# Fitting a helical minibinder to a Listeria toxin domain

This site on a bacterial toxin 35 domain-containing protein from Listeria mixes nonpolar side chains with lysines and arginines. A binder faces the problem of covering greasy surface without stripping nearby charges of water and leaving them unpaired. Nothing here rests on binding measurements, as every structure and outcome is computed.

Target sequence: MRKKHDWNSITDGSWGQVRNLINRTMRNGKESAYGSARQKTMKYGKRTIVVTFKRVEGKIRISDAWVKTK

Starting minibinder, 79 residues: SREDEDNDDTAYALFRMFVRNSGEMPEAEKRDFLSAIFDAIVGVNPSLAADRERYMRELTRAASSGRALLAVIESLLSQ

The predicted pose of the binder on its target:
């Protein structure tokens, strides 16, 4: 619920745009620690997109994605 | 741009978002979401694009149950 509404603040409501922004964040975002995992963060307008993931045997496994409310 | 980027886990992230939100989604929005999931799967297995309508029907049929939907997604990712 919360994640749906936050995505609508930076998309036209389509989930295809959400997928595209996740992929764009993985390509262009800044990588940092997220507990025992990793995250990519990317500014998009006045919002920040967060994608969390792990590297398993050289492959990326995305765990979650959301738009920060601030 | 990175040409060898793996997209199979984008399908899982979208699946988790779908399960969290689907109870309040109109059917047109559910279809749009499942289409985004299928596009993520095609990123891993491009050959599946030729049968999009069949796989979209399978995903749509499974979407009433998170367990069933995940099973279809895993099956398509492993093709």
């Amino acid at each position: 619920m919360r994640k749906k509404h936050d995505w609508n603040s930076i998309t036209d409501g389509s989930w295809g745009q959400v997928r595209n922004l996740i992929n764009r964040t993985m390509r262009n975002g800044k990588e940092s620690a997220y507990g025992s995992a990793r995250q990519k963060t990317m500014k998009y307008g006045k919002r920040t997109i967060v994608v969390t993931f792990k590297r398993v045997e050289g492959k990326i496994r995305i765990s979650d994605a959301w738009v920060k409310t601030k | 741009s990175r040409e060898d980027e793996d997209n199979d886990d984008t399908a899982y992230a979208l699946f988790r978002m779908f399960v969290r939100n689907s109870g309040e989604m109109p059917e047109a929005e559910k279809r749009d979401f499942l289409s985004a999931i299928f596009d993520a799967i095609v990123g891993v297995n491009p050959s599946l694009a030729a049968d999009r309508e069949r796989y979209m029907r399978e995903l749509t049929r499974a979407a009433s149950s998170g367990r069933a939907l995940l099973a279809v997604i895993e099956s398509l990712l492993s093709q």

Each design is compared with its parent, the best design so far.

## Around the target's Trp15 and Arg19

What does Glu29→Gln do, when the binder's glutamate forms a salt bridge with target Lys4 and a hydrogen bond to Trp15?

Result: Predicted affinity is lower, and no reliable bound structure emerges. Glutamine can still form hydrogen bonds, so the missing charge is the likely cost.

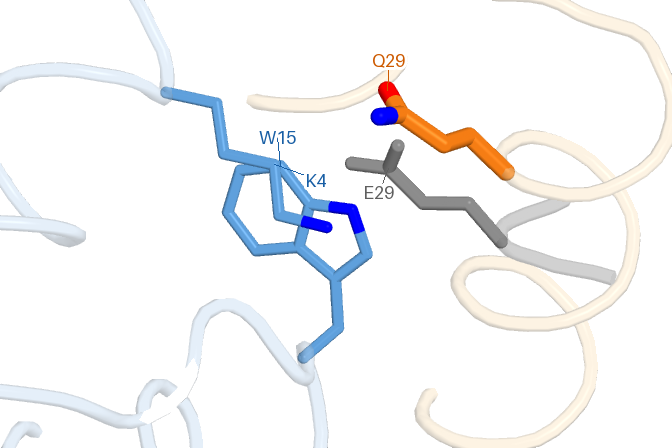
Glu29→Gln near target Lys4 and Trp15, with the old side chain gray, the new one orange and target residues blue. The close-ups each come from a single predicted structure, whose polar contacts are dashed; a bond that most other predictions lack is treated as absent in the text.

Binder Ala40, on helix 2, only grazes target Arg19. How does Ala40→Tyr fare?

Result: The design is a poorer predicted binder, with an uncertain placement. A rigid aromatic ring may be hard to accommodate here.

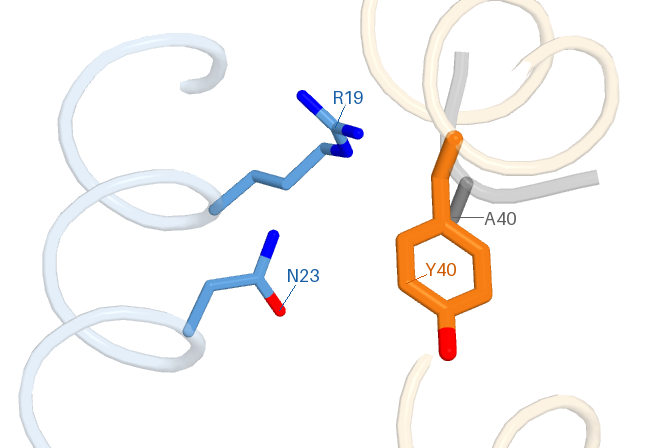
Ala40→Tyr, overlaid on the parent's pose, beside target Arg19 and Asn23.

Binder Met17, on helix 1, rests against target Ala65. What follows from Met17→Asp?

Result: The substitution is computed to be unfavorable, and the complex is poorly defined. Aspartate probably pays to shed water in a place suited to a nonpolar chain.

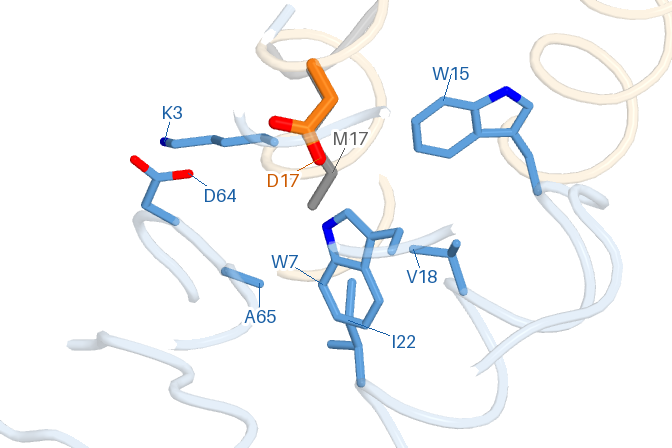
Met17→Asp, overlaid on the parent's pose, with target Trp7, Trp15, Val18 and Ala65.

What about Glu29→Tyr + Asp39→Phe, where binder Glu29 engages target Lys4 and Trp15, and binder Asp39 lies against target Arg19?

Result: The pair is expected to hurt, and gives no dependable binding geometry. Removing acids beside positive target residues is a plausible cause, though neither substitution can be blamed alone.

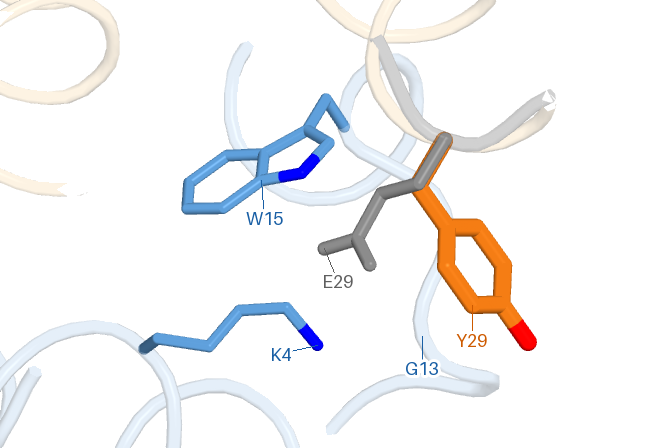
Glu29→Tyr, overlaid on the parent's pose, with target Lys4, Gly13 and Trp15.

Binder Ala36 sits against target Trp15. What is the effect of Ala36→Tyr?

Result: This design is predicted to bind more weakly. Its contacts are uncertain, but helix 2 may pass too close to the target to admit a ring.

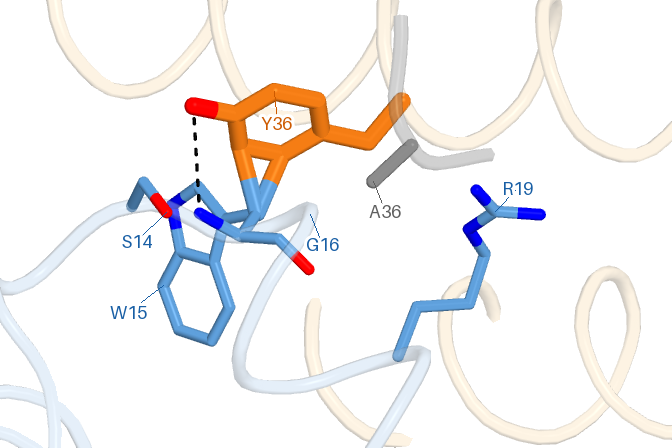
Ala36→Tyr with target Ser14, Trp15, Gly16 and Arg19.

Binder Phe33 also meets target Trp15. What happens with Phe33→Ala?

Result: Predicted affinity is much higher, and this design becomes the parent. Alanine still touches Trp15, while binder Phe18 gains contact with that ring and binder Met17 reaches target Trp7 and Val18. Removing bulk from helix 2 apparently lets helix 1 settle against the target.

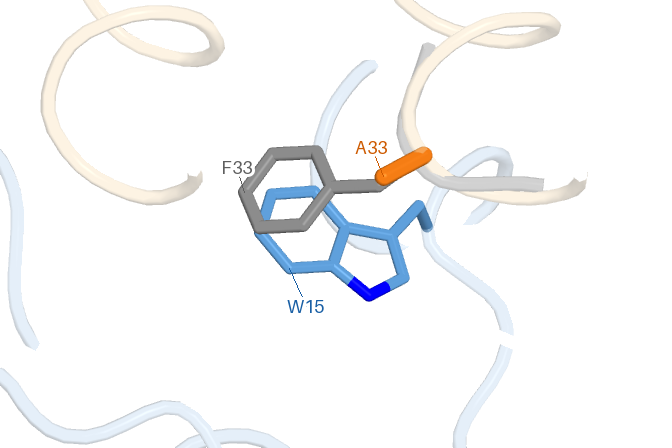
Phe33→Ala beside target Trp15.

Binder Met17 now touches target Trp7, Trp15 and Val18, while binder Ala40 still skims target Arg19. How does Met17→Leu + Ala40→Ser compare?

Result: The design is predicted to bind more tightly, and both substitutions carry forward. Leu17 contacts target Lys3, Lys4, Trp7 and Trp15, and Ser40 hydrogen-bonds to Arg19. Binder Leu14 and Glu29 add packing against target Val18 and Trp15, respectively. The gain could come from leucine's shape, serine's hydroxyl or both.

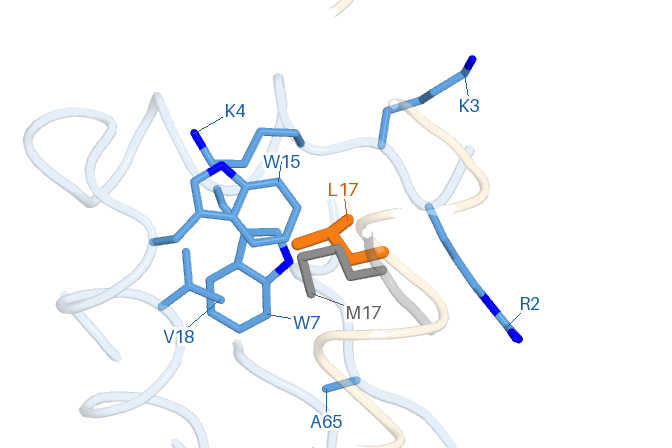
Met17→Leu among target Lys3, Lys4, Trp7, Trp15 and Val18.

Binder Asp32 lies against target Trp15 and hydrogen-bonds to its backbone. What does Asp32→Met change?

Result: It is expected to hurt. Methionine hardly reaches Trp15 and loses the backbone bond. That loss seems to outweigh gains elsewhere, including a salt bridge from binder Glu3 to target Arg27.

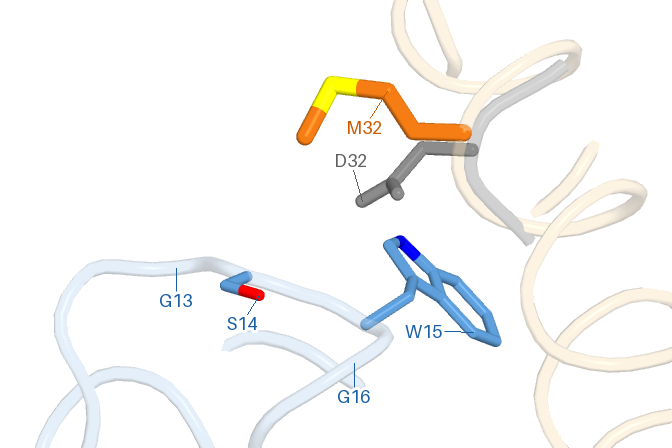
Asp32→Met with target Gly13, Ser14, Trp15 and Gly16.

## Toward the ends of helix 1

Binder Arg20 pairs with target Asp64 but sits near the like charge of Arg2. Binder Asn21 touches target Lys3 and Lys4, hydrogen-bonding to the latter's backbone. What comes of Arg20→Glu + Asn21→Trp?

Result: Predicted affinity is lower. Glu20 pairs with Arg2, while Trp21 bonds to the Arg2 backbone and spreads over target Lys3, Lys4, Trp7 and Trp15. This broader coverage may not repay the lost Asp64 bridge, Lys4 backbone bond and some packing by binder Leu14 and Leu17.

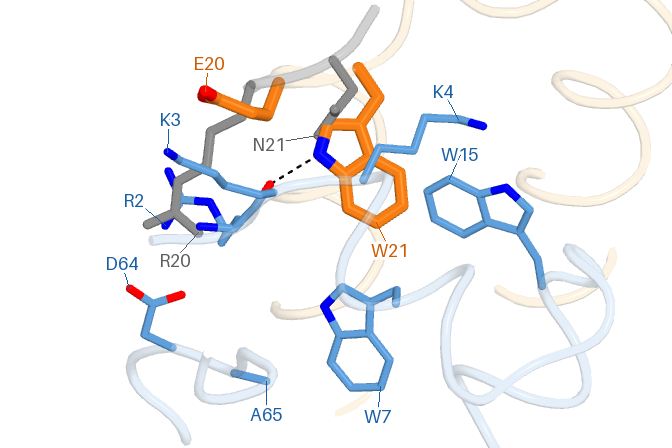
Arg20→Glu + Asn21→Trp with target Arg2, Lys3, Lys4, Trp7, Trp15 and Asp64.

Binder Asp6 forms a salt bridge with target Arg19, and binder Asp8 brushes target Ile60. How does Asp6→Glu + Asp8→Arg perform?

Result: The pair is computed to be unfavorable. Glu6 touches target Asn23 and switches its bridge to Arg27, while Arg8 finds no lasting partner. Either the switch or the added positive charge near a basic surface could be responsible.

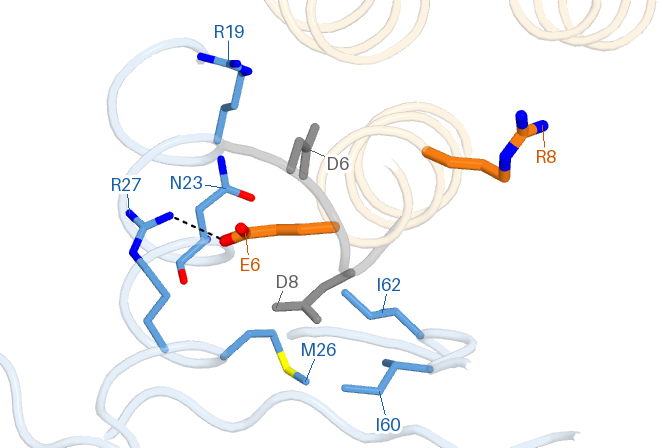
Asp6→Glu + Asp8→Arg with target Arg19, Asn23, Arg27 and Ile60.

In this parent, binder Asp9 makes only glancing contact with target Ile60, Arg61 and Ile62, and binder Ser40 hydrogen-bonds to target Arg19. What does Asp9→Ala + Ser40→Gln bring?

Result: This is a far better predicted binder and becomes the parent. Ala9 nestles against target Met26 and Ile60, and its backbone bonds to Ser63. Gln40 hydrogen-bonds to both target Arg19 and Asn23, and binder Glu5 gains a bridge to target Arg55. Removing a charge from a nonpolar patch and lengthening a polar side chain may both contribute.

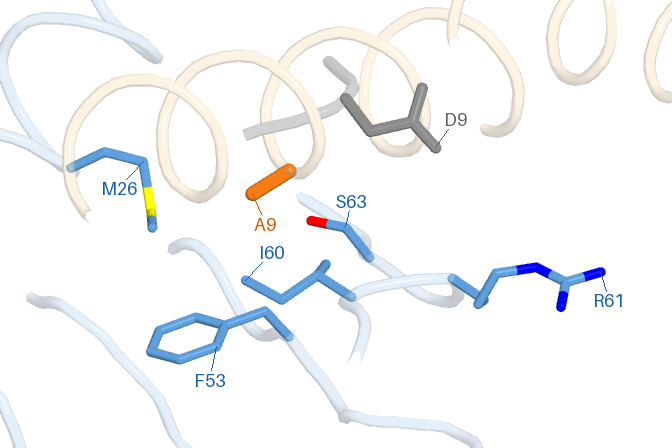
Asp9→Ala with target Met26, Phe53, Ile60, Arg61 and Ser63.

Binder Asp6 now leans on target Met26. What does Asp6→Glu do by itself?

Result: Predicted affinity is essentially unchanged, so the parent stays. Glutamate keeps the Met26 contact and the charge, suggesting that either acid fits in this setting.

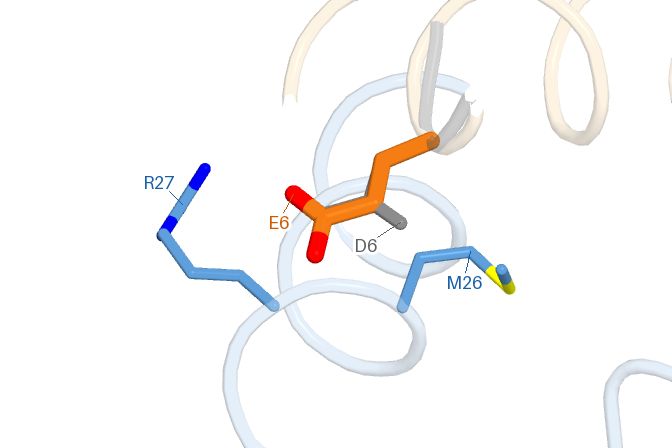
Asp6→Glu beside target Met26 and Arg27.

## Across the target's strands and helices

Binder Glu5 pairs with target Arg55 and touches Ile60, while binder Leu14 lies against target Arg19 and Ile22. What follows from Glu5→Thr + Leu14→Ala?

Result: The design is predicted to bind much more weakly, with no trustworthy bound arrangement. Threonine cannot form the salt bridge and alanine offers less nonpolar surface, so either could account for the drop.

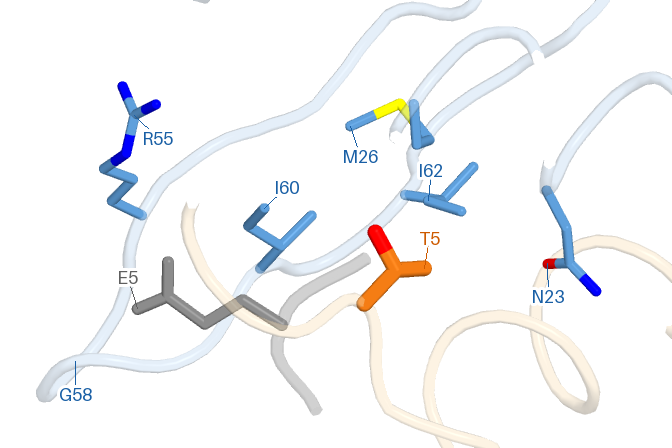
Glu5→Thr with target Met26, Arg55, Gly58 and Ile60.

Binder Tyr12 covers the target's strand residues Ile60, Arg61 and Ser63, and binder Glu29 still engages target Lys4 and Trp15. How does Tyr12→Ser + Glu29→Trp fare?

Result: Predicted affinity is far lower, and the binder's position is unresolved. Serine probably leaves the strand uncovered, while tryptophan removes the charge facing Lys4. Their shares cannot be separated.

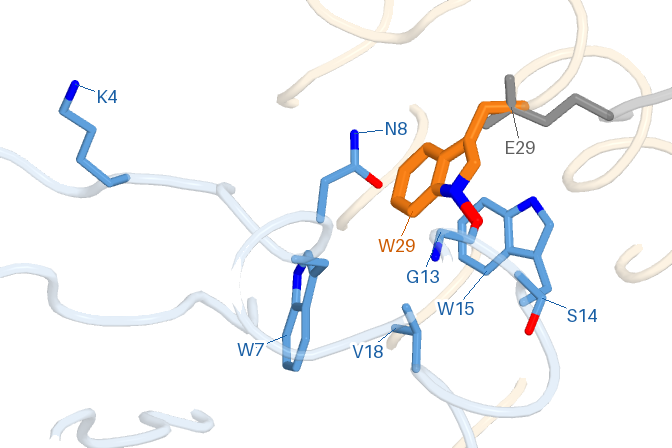
Glu29→Trp with target Lys4, Trp7, Ser14 and Trp15.

With binder Tyr12 on that strand and binder Ala33 against target Trp15, what does Tyr12→Asp + Ala33→Phe do?

Result: The pair is computed to be strongly unfavorable and yields no reliable complex. Restoring phenylalanine reverses an earlier predicted gain, so the drop need not come from losing tyrosine alone.

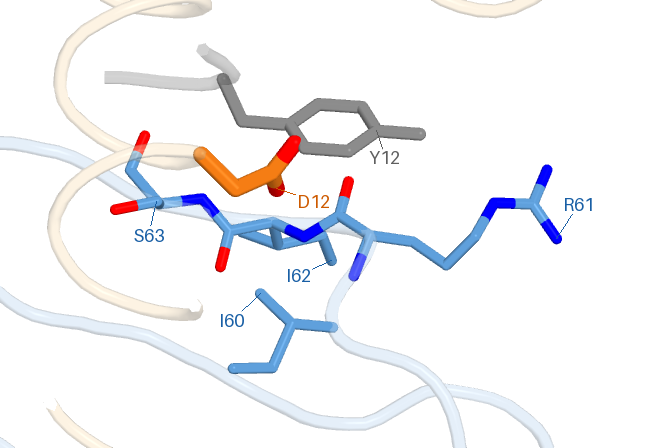
Tyr12→Asp, overlaid on the parent's pose, with target Ile60, Arg61, Ile62 and Ser63.

Binder Leu17 contacts target Lys4, Trp7 and Trp15, and binder Asn21 bonds to the Lys4 backbone. What is the effect of Leu17→Met + Asn21→Glu?

Result: The design is a poorer predicted binder. Met17 keeps only Trp15, and Glu21 scarcely meets the target's N-terminal residues despite their positive charge. Farther along helix 1, contacts with target Arg55 and Met26 give way to contacts with Ile62, suggesting that the helix shifts.

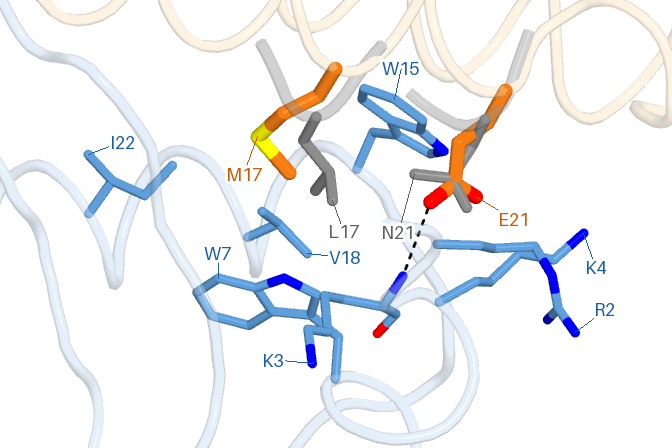
Leu17→Met + Asn21→Glu with target Arg2, Lys3, Lys4, Trp7 and Trp15.

Binder Ala9 abuts target Met26 and Ile60, and binder Leu14 meets target Arg19 and Ile22. What happens with Ala9→Thr + Leu14→Phe?

Result: Together they are expected to hurt greatly, and no clear placement emerges. Both enlarge side chains on the contact face of helix 1, so crowding at either position is plausible.

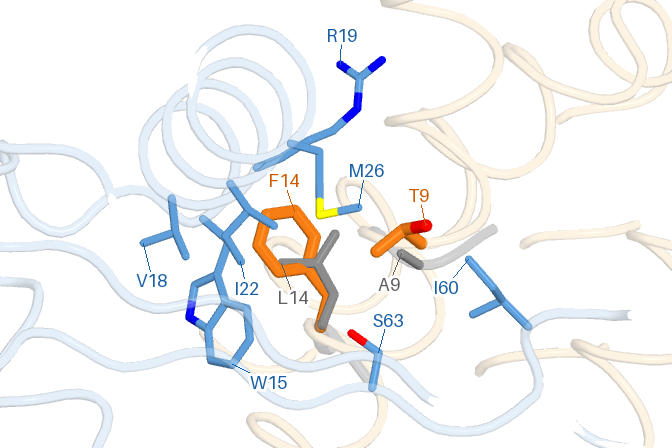
Ala9→Thr + Leu14→Phe, overlaid on the parent's pose, with target Arg19, Ile22, Met26 and Ile60.

Binder Asp6 touches target Met26, and binder Ala36 fits against target Trp15 and Arg19. How does Asp6→Ile + Ala36→Phe compare?

Result: Predicted affinity is much lower. Ile6 reaches target Asn23, Met26 and Arg27, and Phe36 meets Trp15 and Gly16. However, binder Glu5 loses its Arg55 bridge, and binder Ala9 loses Met26 and the Ser63 bond. The ring may displace the binder, consistent with tyrosine's outcome at position 36, although losing the acid at position 6 could also matter.

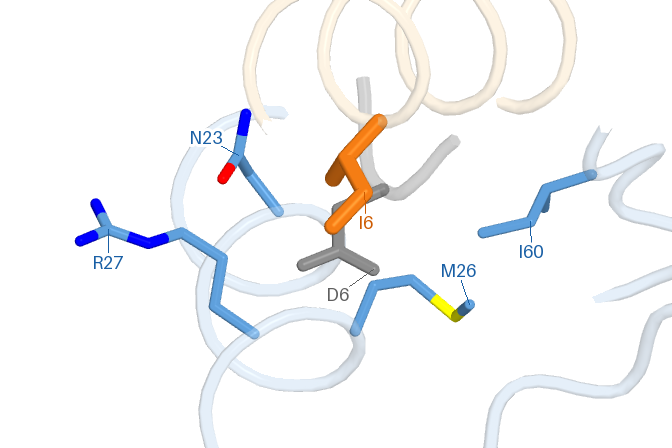
Asp6→Ile with target Asn23, Met26, Arg27 and Ile60.

## The whole interface

The best design is the start with Asp9→Ala + Met17→Leu + Phe33→Ala + Ala40→Gln. It is predicted to bind far more tightly than the start, through a confidently modelled interface.

Final sequence: SREDEDNDATAYALFRLFVRNSGEMPEAEKRDALSAIFDQIVGVNPSLAADRERYMRELTRAASSGRALLAVIESLLSQ

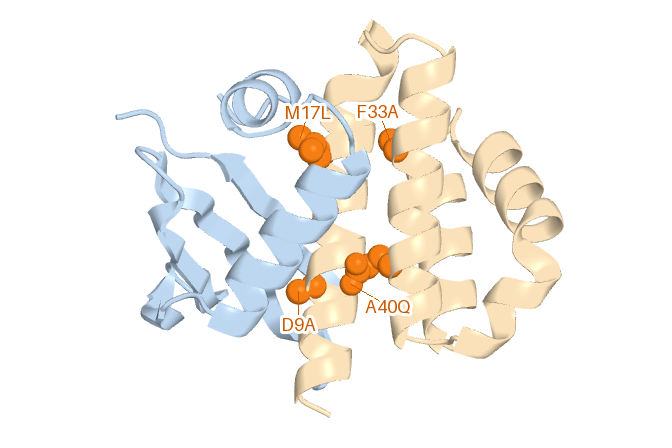
The final complex, with the target pale blue, the binder pale orange and side chains that differ from the start as orange spheres.

The predictions favor small side chains where the binder approaches closely: alanine at 33 and 36 against target Trp15, and probably at 9 against Met26 and Ile60. Around these, they favor nonpolar coverage from binder Leu14, Leu17 and Phe18, with Tyr12 over the target's strand.

They also favor well-placed polar partners: binder Glu29 for target Lys4, Asp32 for the Trp15 backbone, Gln40 for Arg19 and Asn23, Glu5 for Arg55, Arg20 for Asp64, and Asn21 for the Lys4 backbone. Among these, only Glu29 and Asp32 have support from single substitutions.

The choices to avoid, on these predictions, are aromatic rings at binder positions 33, 36 and 40, aspartate at 17, and loss of the acids at 29 and 32.